User: Two sequences to start from. The target is the Condensin complex subunit 1 C-terminal domain-containing protein from Streblomastix strix, possibly only one domain of it.
Target: MKECNGLDSIMTLFNANINKESKDLAAISLSHLYRGQEIKDKSHKEIIAYLKTLINDPNEQIKESAKNGLQDLAGNSINKAEIEADGFAIPK
The starting binder is a 94-residue minibinder.
Binder: SRRERAEELIARLEALIAKQKSRAGSPEYRAAYESVREFREAFAAILEAIPELAEDPEELEFWLDRTLDDLEGLLENLEERLDELEEEVEAAES

Computed backbone of the complex, before any changes:
């Protein structure tokens, strides 16, 4: 698969950490785009950790999107192991 | 259609940018304008990436539907926070 410029831009936005709305959007979108695939960026652990914080977000849409994103990532065994580290239960 | 839904969301975001730009000369609104511009960049990047990554029409349909739901929800959240900012600024001016 050829590297996608849009994908790199999304990774850059997540790492920039400029504001919550952009970071939420970037993390959630990356989770869907990497459905069943290992996140090959060194930000792998940070993206997953951030998604875990969003499952308790007061905004219901963000909470739902983060739950779906974690489920999408868990289709890959490497991602699933990272998600379930420290006993985290993937939401249903 | 999904194209029409995406165009409607883009139109909402462009209207929001124009509103924030018109008042960004005020220090109270400058940061809000910058945040909306960054959200637009993320919005555009995501919409650009989906067709490049989808391998078949069913996968493209799935990602587009889910992504449009996320974009709409986050846009609504951003609109609410900008309305709250406007109320705070107006209260401070009275």
């Amino acid at each position: 698969m050829k590297e996608c410029n849009g994908l790199d831009s999304i990774m850059t936005l997540f790492n920039a950490n400029i504001n919550k709305e952009s970071k939420d959007l970037a993390a959630i979108s990356l989770s869907h785009l990497y459905r069943g695939q290992e996140i090959k960026d060194k930000s792998h652990k940070e993206i997953i950790a951030y998604l875990k914080t969003l499952i308790n977000d007061p905004n219901e849409q963000i909470k739902e999107s983060a739950k779906n994103g974690l489920q999408d990532l868990a289709g890959n065994s490497i991602n699933k192991a990272e998600i379930e580290a420290d006993g985290f239960a993937i939401p249903k | 259609s999904r194209r029409e839904r995406a165009e409607e969301l883009i139109a909402r975001l462009e209207a929001l940018i124009a509103k924030q730009k018109s008042r960004a000369g005020s220090p109270e609104y400058r940061a809000a304008y910058e945040s909306v511009r960054e959200f637009r960049e993320a919005f555009a990047a995501i919409l650009e990436a989906i067709p490049e990554l989808a391998e078949d029409p069913e996968e493209l349909e799935f990602w587009l539907d889910r992504t449009l739901d996320d974009l709409e929800g986050l846009l609504e959240n951003l609109e609410e926070r900008l309305d709250e900012l406007e109320e705070e600024v107006e209260a401070a001016e009275s």
What does the binding site look like?

Expert: The target offers a greasy patch along its helices, with Leu7, Ile10, Leu13, Leu25, Ile28, Leu33 and Ile62. Mixed in are polar and charged residues: Asn19, Glu21, His32, Arg35, Asn59, Ser65 and Asp72. The binder meets it with helices 2 and 3. Both structures and outcomes are computed, not measured: each change in binding is a structure prediction model's view of that variant's interface.

User: The first design has four swaps: p.Ser35Thr, p.Phe43Tyr, p.Ala49Asn and p.Arg66His. What is at stake?

Expert: On binder helix 2, Ser35 lightly touches the target's Asn19, Phe43 grazes Leu25, and Ala49 sits against Gly6. On helix 3, Arg66 rests on His32 and Asn68 and forms a salt bridge with Asp72. Together the swaps are predicted to weaken binding, so the starting binder remains the baseline. None of the new side chains is placed reliably. Histidine is shorter than arginine and mostly uncharged, so a weaker link to Asp72 may contribute, but four changes at once leave the blame unassigned.

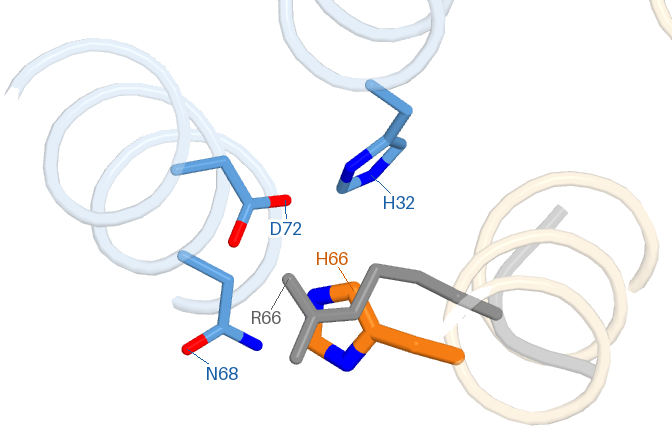
Close-up of p.Arg66His, with the old side chain in gray, the new one in orange and the target's His32, Asn68 and Asp72 in blue. In every panel, a dashed line is a polar contact in that particular model; the discussion ignores those that don't recur across predictions.

User: Next, p.Ser35Asn with p.Ala45Met, both on helix 2?

Expert: Ser35 has only that light contact with the target's Asn19, and Ala45 is just within reach of Gly6, Ser9 and Ile10. Predicted affinity increases, and both swaps enter the baseline. Asn35 now lies firmly against Asn19, and Met45 against Ser9. Larger side chains probably cover more of the target here, though the pair was not separated.

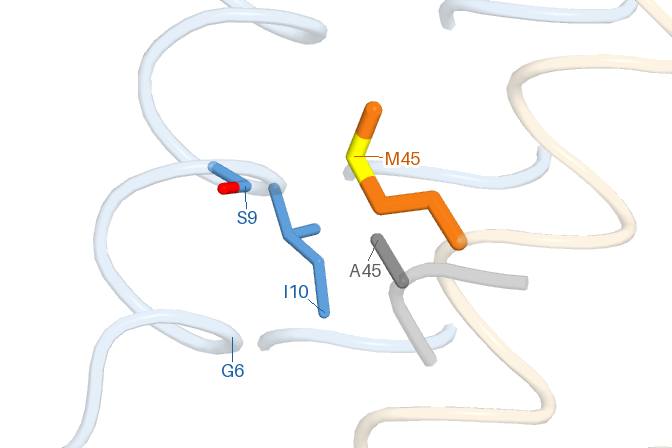
Close-up of p.Ala45Met beside the target's Gly6, Ser9 and Ile10.

User: What about p.Leu53Lys, alone?

Expert: Leu53, on helix 2, nestles against the target's Cys4, Leu7 and Leu33. The predicted effect is negative, and Leu53 stays. The model cannot settle where the lysine goes. A likely reason is that a charged side chain is a poorer match than leucine for these mostly apolar neighbors.

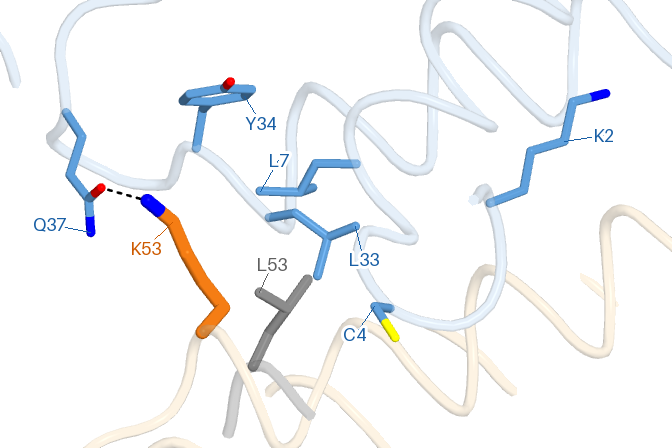
Close-up of p.Leu53Lys, with target residues including Cys4, Leu7, Leu33 and Gln37.

User: And p.Trp63Leu, on helix 3?

Expert: Trp63 lies over the target's His32 and Arg35. Replacing it is predicted to strengthen binding by a large margin, so Leu63 joins the baseline. The leucine keeps His32 and picks up Leu33 in place of Arg35. Perhaps a smaller, purely aliphatic side chain suits this spot better than a bulky aromatic one.

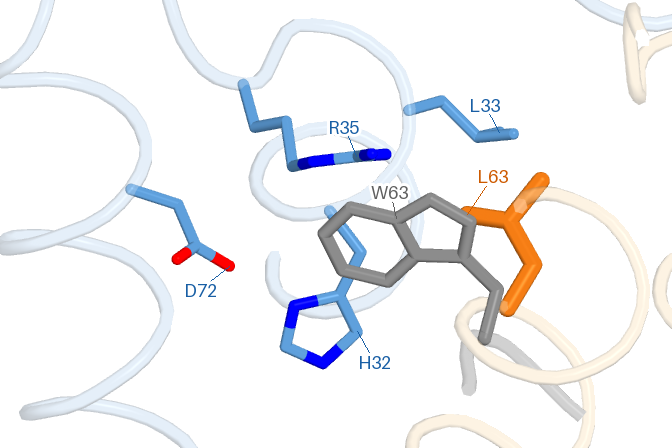
Close-up of p.Trp63Leu near the target's His32, Leu33, Arg35 and Asp72.

User: Now position 45 again, with p.Met45Ser?

Expert: In the current baseline, Met45 contacts the target's Ser9 and Leu13. With serine, predicted affinity decreases, and methionine is kept. Ser45 holds no lasting contact with the target. It is both shorter and more polar, which probably costs the apolar contact with Leu13.

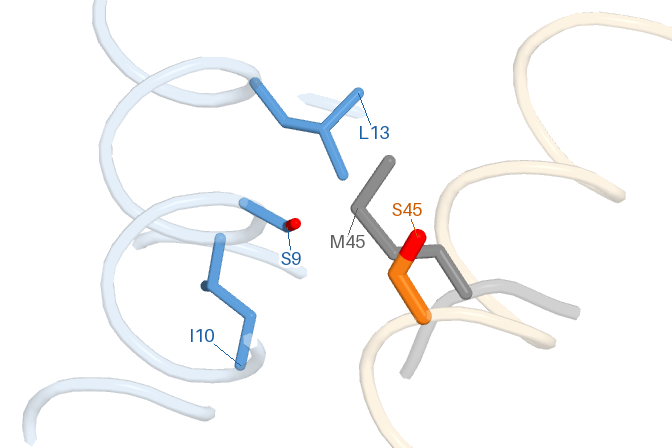
Close-up of p.Met45Ser facing the target's Ser9, Ile10 and Leu13.

User: Then p.Leu53Met together with p.Gly73Val?

Expert: Leu53 still covers the target's Cys4, Leu7 and Leu33. Gly73, on helix 3, just brushes Asn59, Gln61 and Ile62. The pair is predicted to weaken binding, and neither swap is carried forward. Yet Met53 keeps all of leucine's contacts and adds Met1, while Val73 sits against Gln61 and Ile62. Nearby, binder Asn77 gains a hydrogen bond to Glu21 but loses its packing on Asn59. The contacts do not really explain the drop.

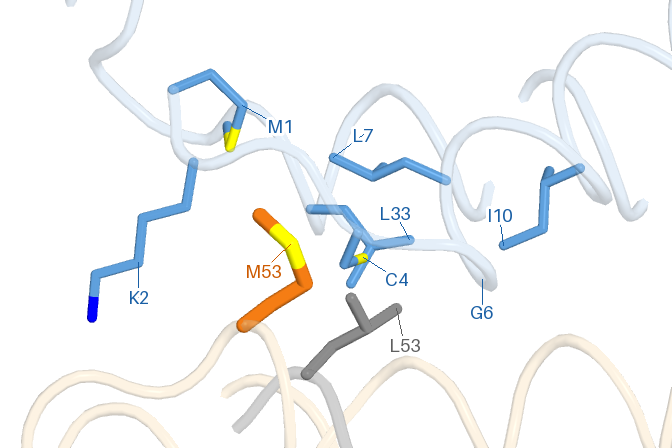
Close-up of p.Leu53Met, with target residues including Met1, Cys4, Leu7 and Leu33.

User: The next design changes four residues: p.Glu38Pro, p.Phe62Gln, p.Asp69Gly and p.Asn77Ser. What were they doing?

Expert: Glu38, on helix 2, packs against the target's Ile18 and hydrogen-bonds to Asn19. The others are on helix 3: Phe62 covers Arg35, Asp69 skims Gln61, and Asn77 hydrogen-bonds to Asp57 and Asn59. The predicted effect is strongly negative, and the baseline is unchanged. No replacement is placed with confidence. Proline fits poorly within a helix, so p.Glu38Pro is a plausible culprit, but this design cannot single it out.

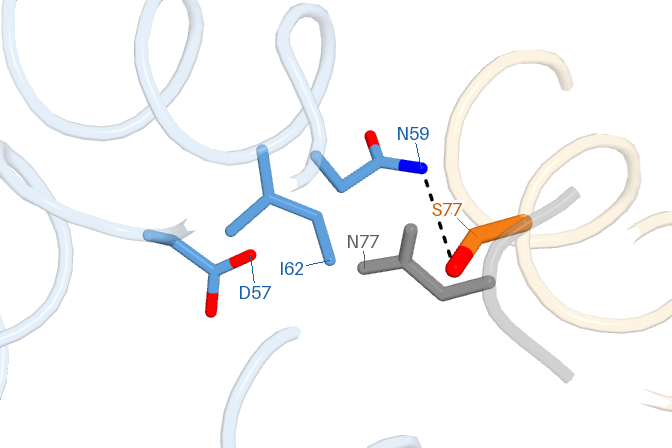
Close-up of p.Asn77Ser near the target's Asp57, Asn59 and Ile62.

User: How about p.Ala42Leu by itself?

Expert: Ala42, on helix 2, touches the target's Leu13 and Ser22. The swap is predicted to strengthen binding, and Leu42 is carried forward. It now reaches Ile10, Leu13, Ser22, Leu25 and Ala26. The larger apolar side chain probably fills space among the target's greasy residues that alanine left open.

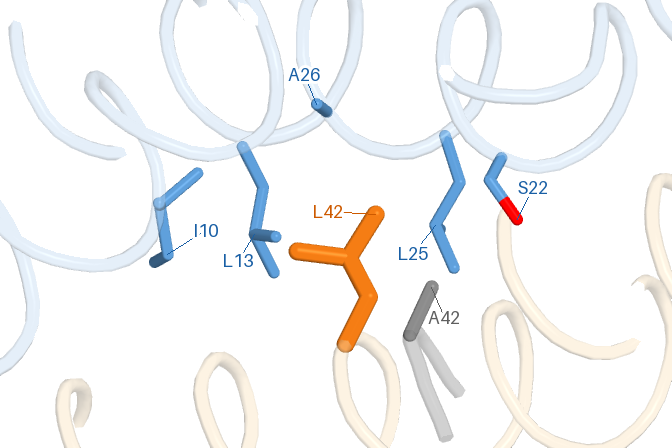
Close-up of p.Ala42Leu among the target's Ile10, Leu13, Ser22, Leu25 and Ala26.

User: Does p.Leu53Lys behave the same way on this newer baseline?

Expert: Leu53 now touches the target's Lys2 as well as Cys4, Leu7 and Leu33. This time predicted affinity is essentially unchanged, and the baseline keeps leucine. Lys53 packs on Leu33 and hydrogen-bonds to its backbone, while contacts with Lys2, Cys4 and Leu7 go. That new polar bond may offset the lost apolar contact, so the cost of lysine here seems to depend on the rest of the binder.

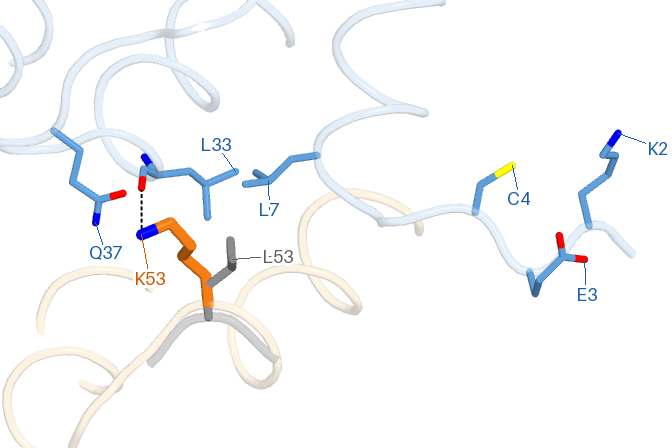
Close-up of p.Leu53Lys on the updated binder, with target residues including Lys2, Cys4, Leu7 and Leu33.

User: Then p.Leu53Lys returns with p.Phe39Glu, p.Phe62Tyr and p.Glu80Arg?

Expert: Phe39, on helix 2, packs on the target's Glu21 and Leu25, and Leu53 is as before. On helix 3, Phe62 covers Arg35 and Glu80 barely meets Asn59. The set is predicted to weaken binding, and none of it is kept. Lys53 gains hydrogen bonds to Gln37 and the backbone of Leu33, and Tyr62 gains one to Asp72. Arg80 changes little. Glu39 does hydrogen-bond to Ser22, but it puts a negative charge beside Glu21, which is a likely part of the problem.

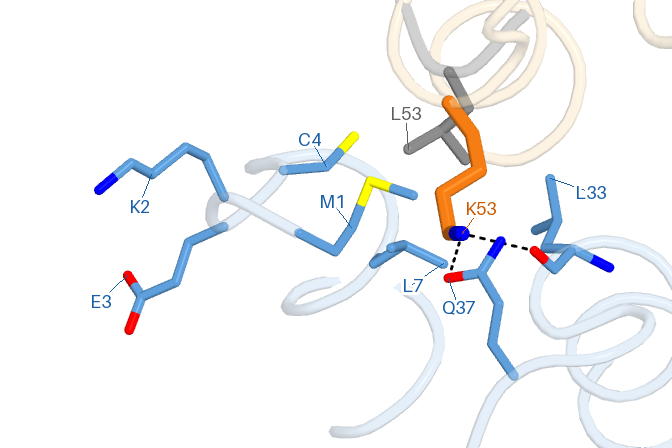
Close-up of p.Leu53Lys from the four-swap design, with target residues including Cys4, Leu7, Leu33 and Gln37.

User: What of p.Glu52Lys with p.Asp70Glu?

Expert: Glu52, on helix 2, has a slight contact with the target's Cys4. Asp70, on helix 3, packs on Ile28 and hydrogen-bonds to His32 and Ser65. Predicted affinity falls sharply, and both original residues stay. Lys52 rests on Cys4, and Glu70 keeps both hydrogen bonds but leaves Ile28. Binder Glu38 also loses its contacts with Ile18 and the backbone of Asn19. These changes do not fully account for so large a drop, nor show which swap matters more.

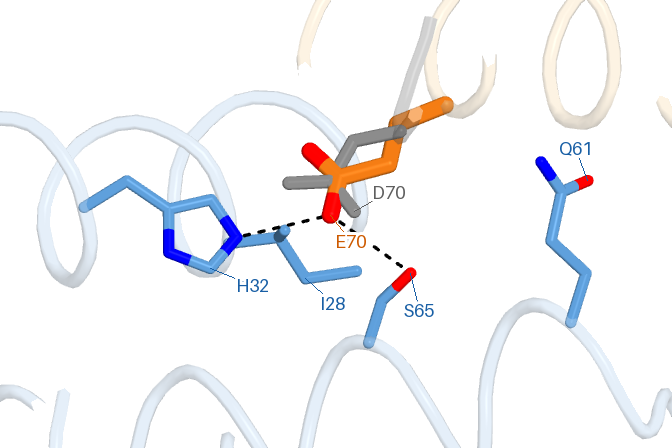
Close-up of p.Asp70Glu near the target's Ile28, His32, Gln61 and Ser65.

User: And p.Glu59Asp with p.Asp70Ser, both on helix 3?

Expert: Glu59 forms a salt bridge with the target's Lys2, while Asp70 has the same three partners as before. The predicted effect is positive, and both swaps join the baseline. Asp59 pairs with Arg35 instead. Ser70 retains the hydrogen bonds to His32 and Ser65 without touching Ile28. A small, uncharged side chain may be enough at 70, although the gain belongs to the pair.

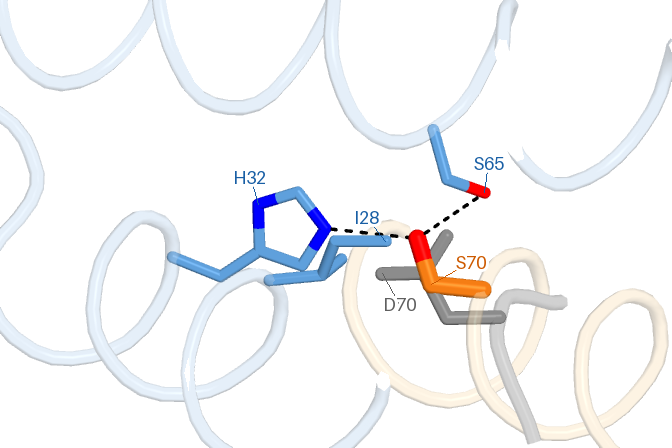
Close-up of p.Asp70Ser beside the target's Ile28, His32 and Ser65.

User: Another set of four: p.Met45Ala, p.Ile46Val, p.Leu53Ile and p.Asp59His?

Expert: Met45 packs on the target's Ser9, Ile10 and Leu13, and Ile46, also on helix 2, on Ile10, Leu25 and Ser29. Leu53 keeps its four neighbors, and Asp59 its salt bridge with Arg35. The group is predicted to strengthen binding, and all four are carried forward. Oddly, most direct contacts thin out. Ala45 and Ile53 touch lightly, Val46 drops Leu25, and His59 has no steady partner. Binder Glu48 does gain packing on Asn5 and Gly6, but the contacts leave the improvement largely unexplained.

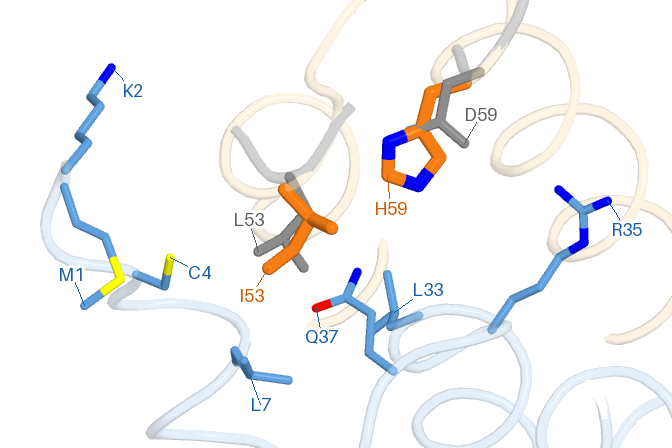
Close-up of p.Leu53Ile and p.Asp59His, with target residues including Cys4, Leu7, Leu33 and Arg35.

User: Now p.Val46Trp with p.Leu71Tyr?

Expert: Val46 packs on the target's Ile10 and Ser29, and Leu71, on helix 3, on Leu25. Together the swaps are predicted to weaken binding severely, so the baseline holds. Trp46 only skims Ile10, and Tyr71 has no stable contact. Tryptophan is probably too bulky for the space valine occupies, but the tyrosine may share the blame.

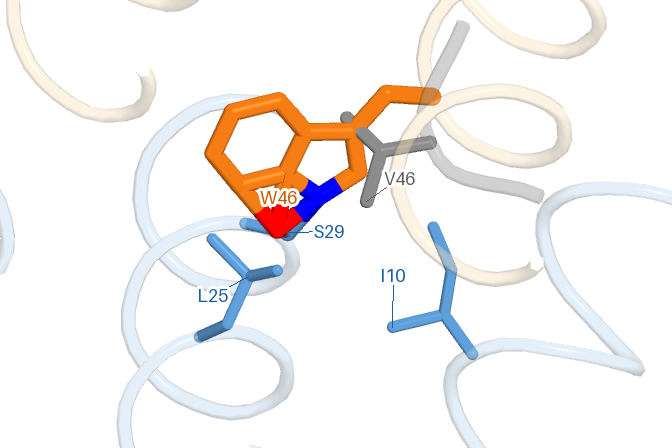
Close-up of p.Val46Trp near the target's Ile10, Leu25 and Ser29.

User: What about p.Phe62Tyr and p.Arg81Glu, both on helix 3?

Expert: Phe62 covers the target's Arg35, and Arg81 lies near Glu21. Predicted affinity decreases, and neither swap is kept. Tyr62 stays on Arg35 and adds a hydrogen bond to Asp72, so its contacts look sound. Glu81, however, sets a negative charge against Glu21, and that repulsion is the likelier cause.

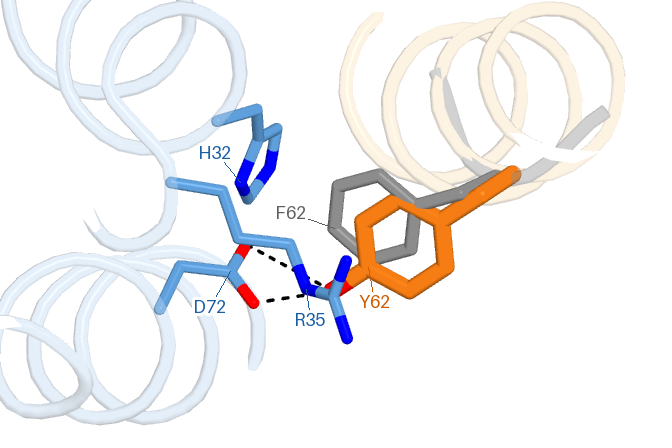
Close-up of p.Phe62Tyr with the target's His32, Arg35 and Asp72.

User: Next, p.Glu52Asp with p.Ile53Val, neighbors on helix 2?

Expert: Glu52 now packs on the target's Cys4 and hydrogen-bonds to the backbone of Asn5 and Gly6. Ile53 lightly touches Cys4, Leu7 and Leu33. The predicted effect is close to nil, and the baseline stays put. Asp52 keeps Cys4 but not the hydrogen bonds, perhaps because it is shorter. Val53 packs on Met1, Leu7 and Leu33, which may compensate.

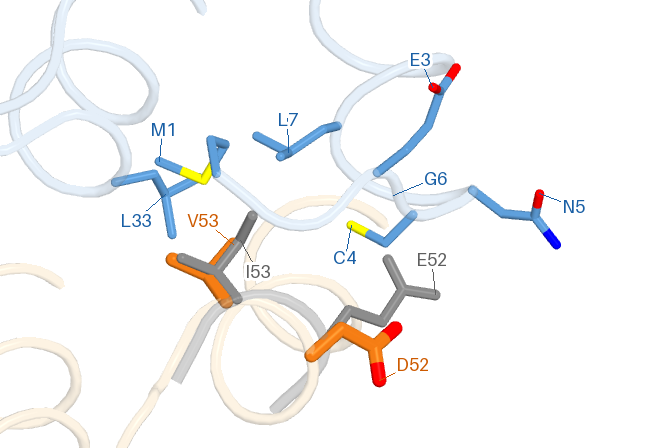
Close-up of p.Ile53Val and p.Glu52Asp, with target residues including Cys4, Asn5, Gly6, Leu7 and Leu33.

User: And p.Glu38Lys, again with p.Glu52Asp?

Expert: Glu38 packs on the target's Ile18 and hydrogen-bonds to Asn19, both side chain and backbone. Glu52 is as just described. Binding is predicted to be about as strong as before, and neither swap is adopted. Lys38 gives up the hydrogen bonds but packs on Leu13 and Ile18, and lysine's long carbon chain may make up the difference. Asp52 still rests on Cys4, and its own backbone now bonds to Lys2.

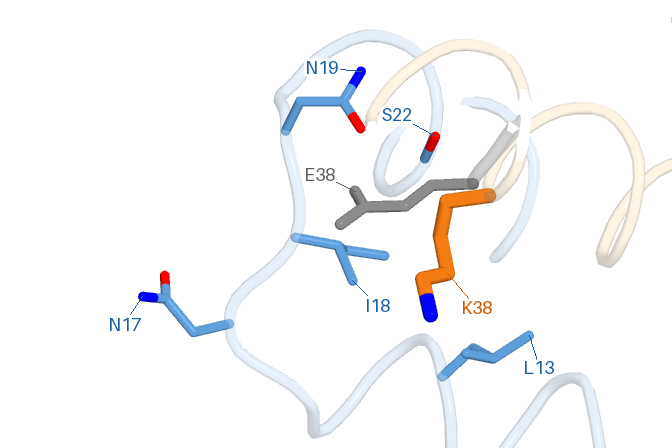
Close-up of p.Glu38Lys near the target's Leu13, Asn17, Ile18, Asn19 and Ser22.

User: Then p.Leu74Asn, a single swap on helix 3?

Expert: Leu74 packs on the target's Asp24, Leu25, Ile28 and Ile62. Predicted affinity drops steeply, and leucine remains. Asn74 keeps Leu25 and meets Glu21, but Ile28 and Ile62 are lost. A polar side chain is probably a poor substitute among such greasy neighbors.

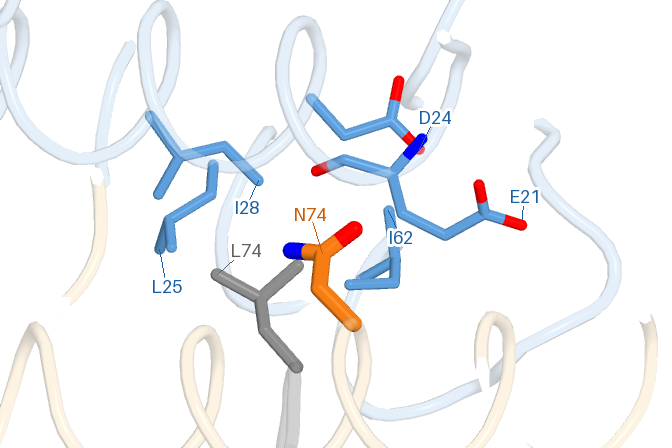
Close-up of p.Leu74Asn with the target's Glu21, Asp24, Leu25, Ile28 and Ile62.

User: And p.Asn77Gln, also alone?

Expert: Asn77, on helix 3, hydrogen-bonds to the target's Asn59 and packs on it and Ile62. The swap is predicted to weaken binding, and Asn77 stays. Gln77 holds on to Ile62 and shifts toward Glu21, losing Asn59. The chemistry is the same but the side chain is longer, so length probably matters here.

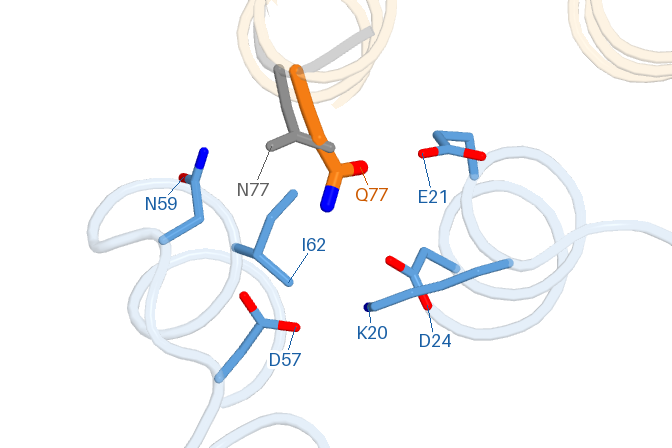
Close-up of p.Asn77Gln, with target residues including Glu21, Asp57, Asn59 and Ile62.

User: Which design comes out on top?

Expert: The baseline that has stood since p.Met45Ala, p.Ile46Val, p.Leu53Ile and p.Asp59His came in. It also carries Asn35, Leu42, Leu63 and Ser70, while position 45 is back to its original alanine. Its predicted affinity is far higher than the starting binder's.
Best design: SRRERAEELIARLEALIAKQKSRAGSPEYRAAYENVREFRELFAAVLEAIPEIAEDPEHLEFLLDRTLDSLEGLLENLEERLDELEEEVEAAES

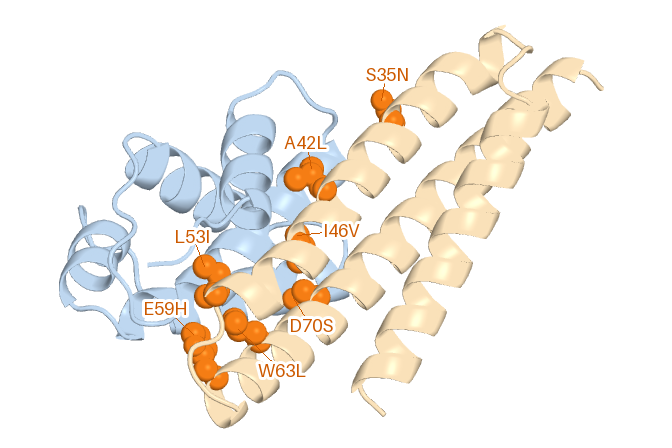
The whole complex, with the target in pale blue, the binder in pale orange and the side chains that differ from the start as orange spheres.

User: So what does this target want from a binder?

Expert: The predictions favor aliphatic side chains facing the greasy patch. The clearest evidence comes from single swaps: leucine at 42 and 63 helps, and losing leucine at 74 hurts badly. Leu71 and a modest Val46 also look worth keeping, though tyrosine and tryptophan there were tried only together. Position 53 is more forgiving: isoleucine sits in the best design, and lysine's cost varies with context. At 45, serine hurts, while alanine and methionine each appear in improved designs.

Around the patch, polar residues need the right size. Asn77 suits Asn59, and glutamine does not replace it well. Ser70 keeps the hydrogen bonds to His32 and Ser65, whereas glutamate there belonged to a much weaker pair. Arg66 is worth retaining for its salt bridge with Asp72, although histidine was tested only in a group. Asn35 against Asn19 looks favorable on similarly shared evidence.

Avoid placing negative charge near the target's Glu21: glutamate at 39 and at 81 both featured in weaker designs, each alongside other swaps. Proline at 38 is also a risk, whereas lysine there appears tolerable. Finally, contact counting has limits, since some designs gained contacts and weakened, and one improved as its contacts thinned. All of this is prediction, and whether any of these designs binds is still unknown.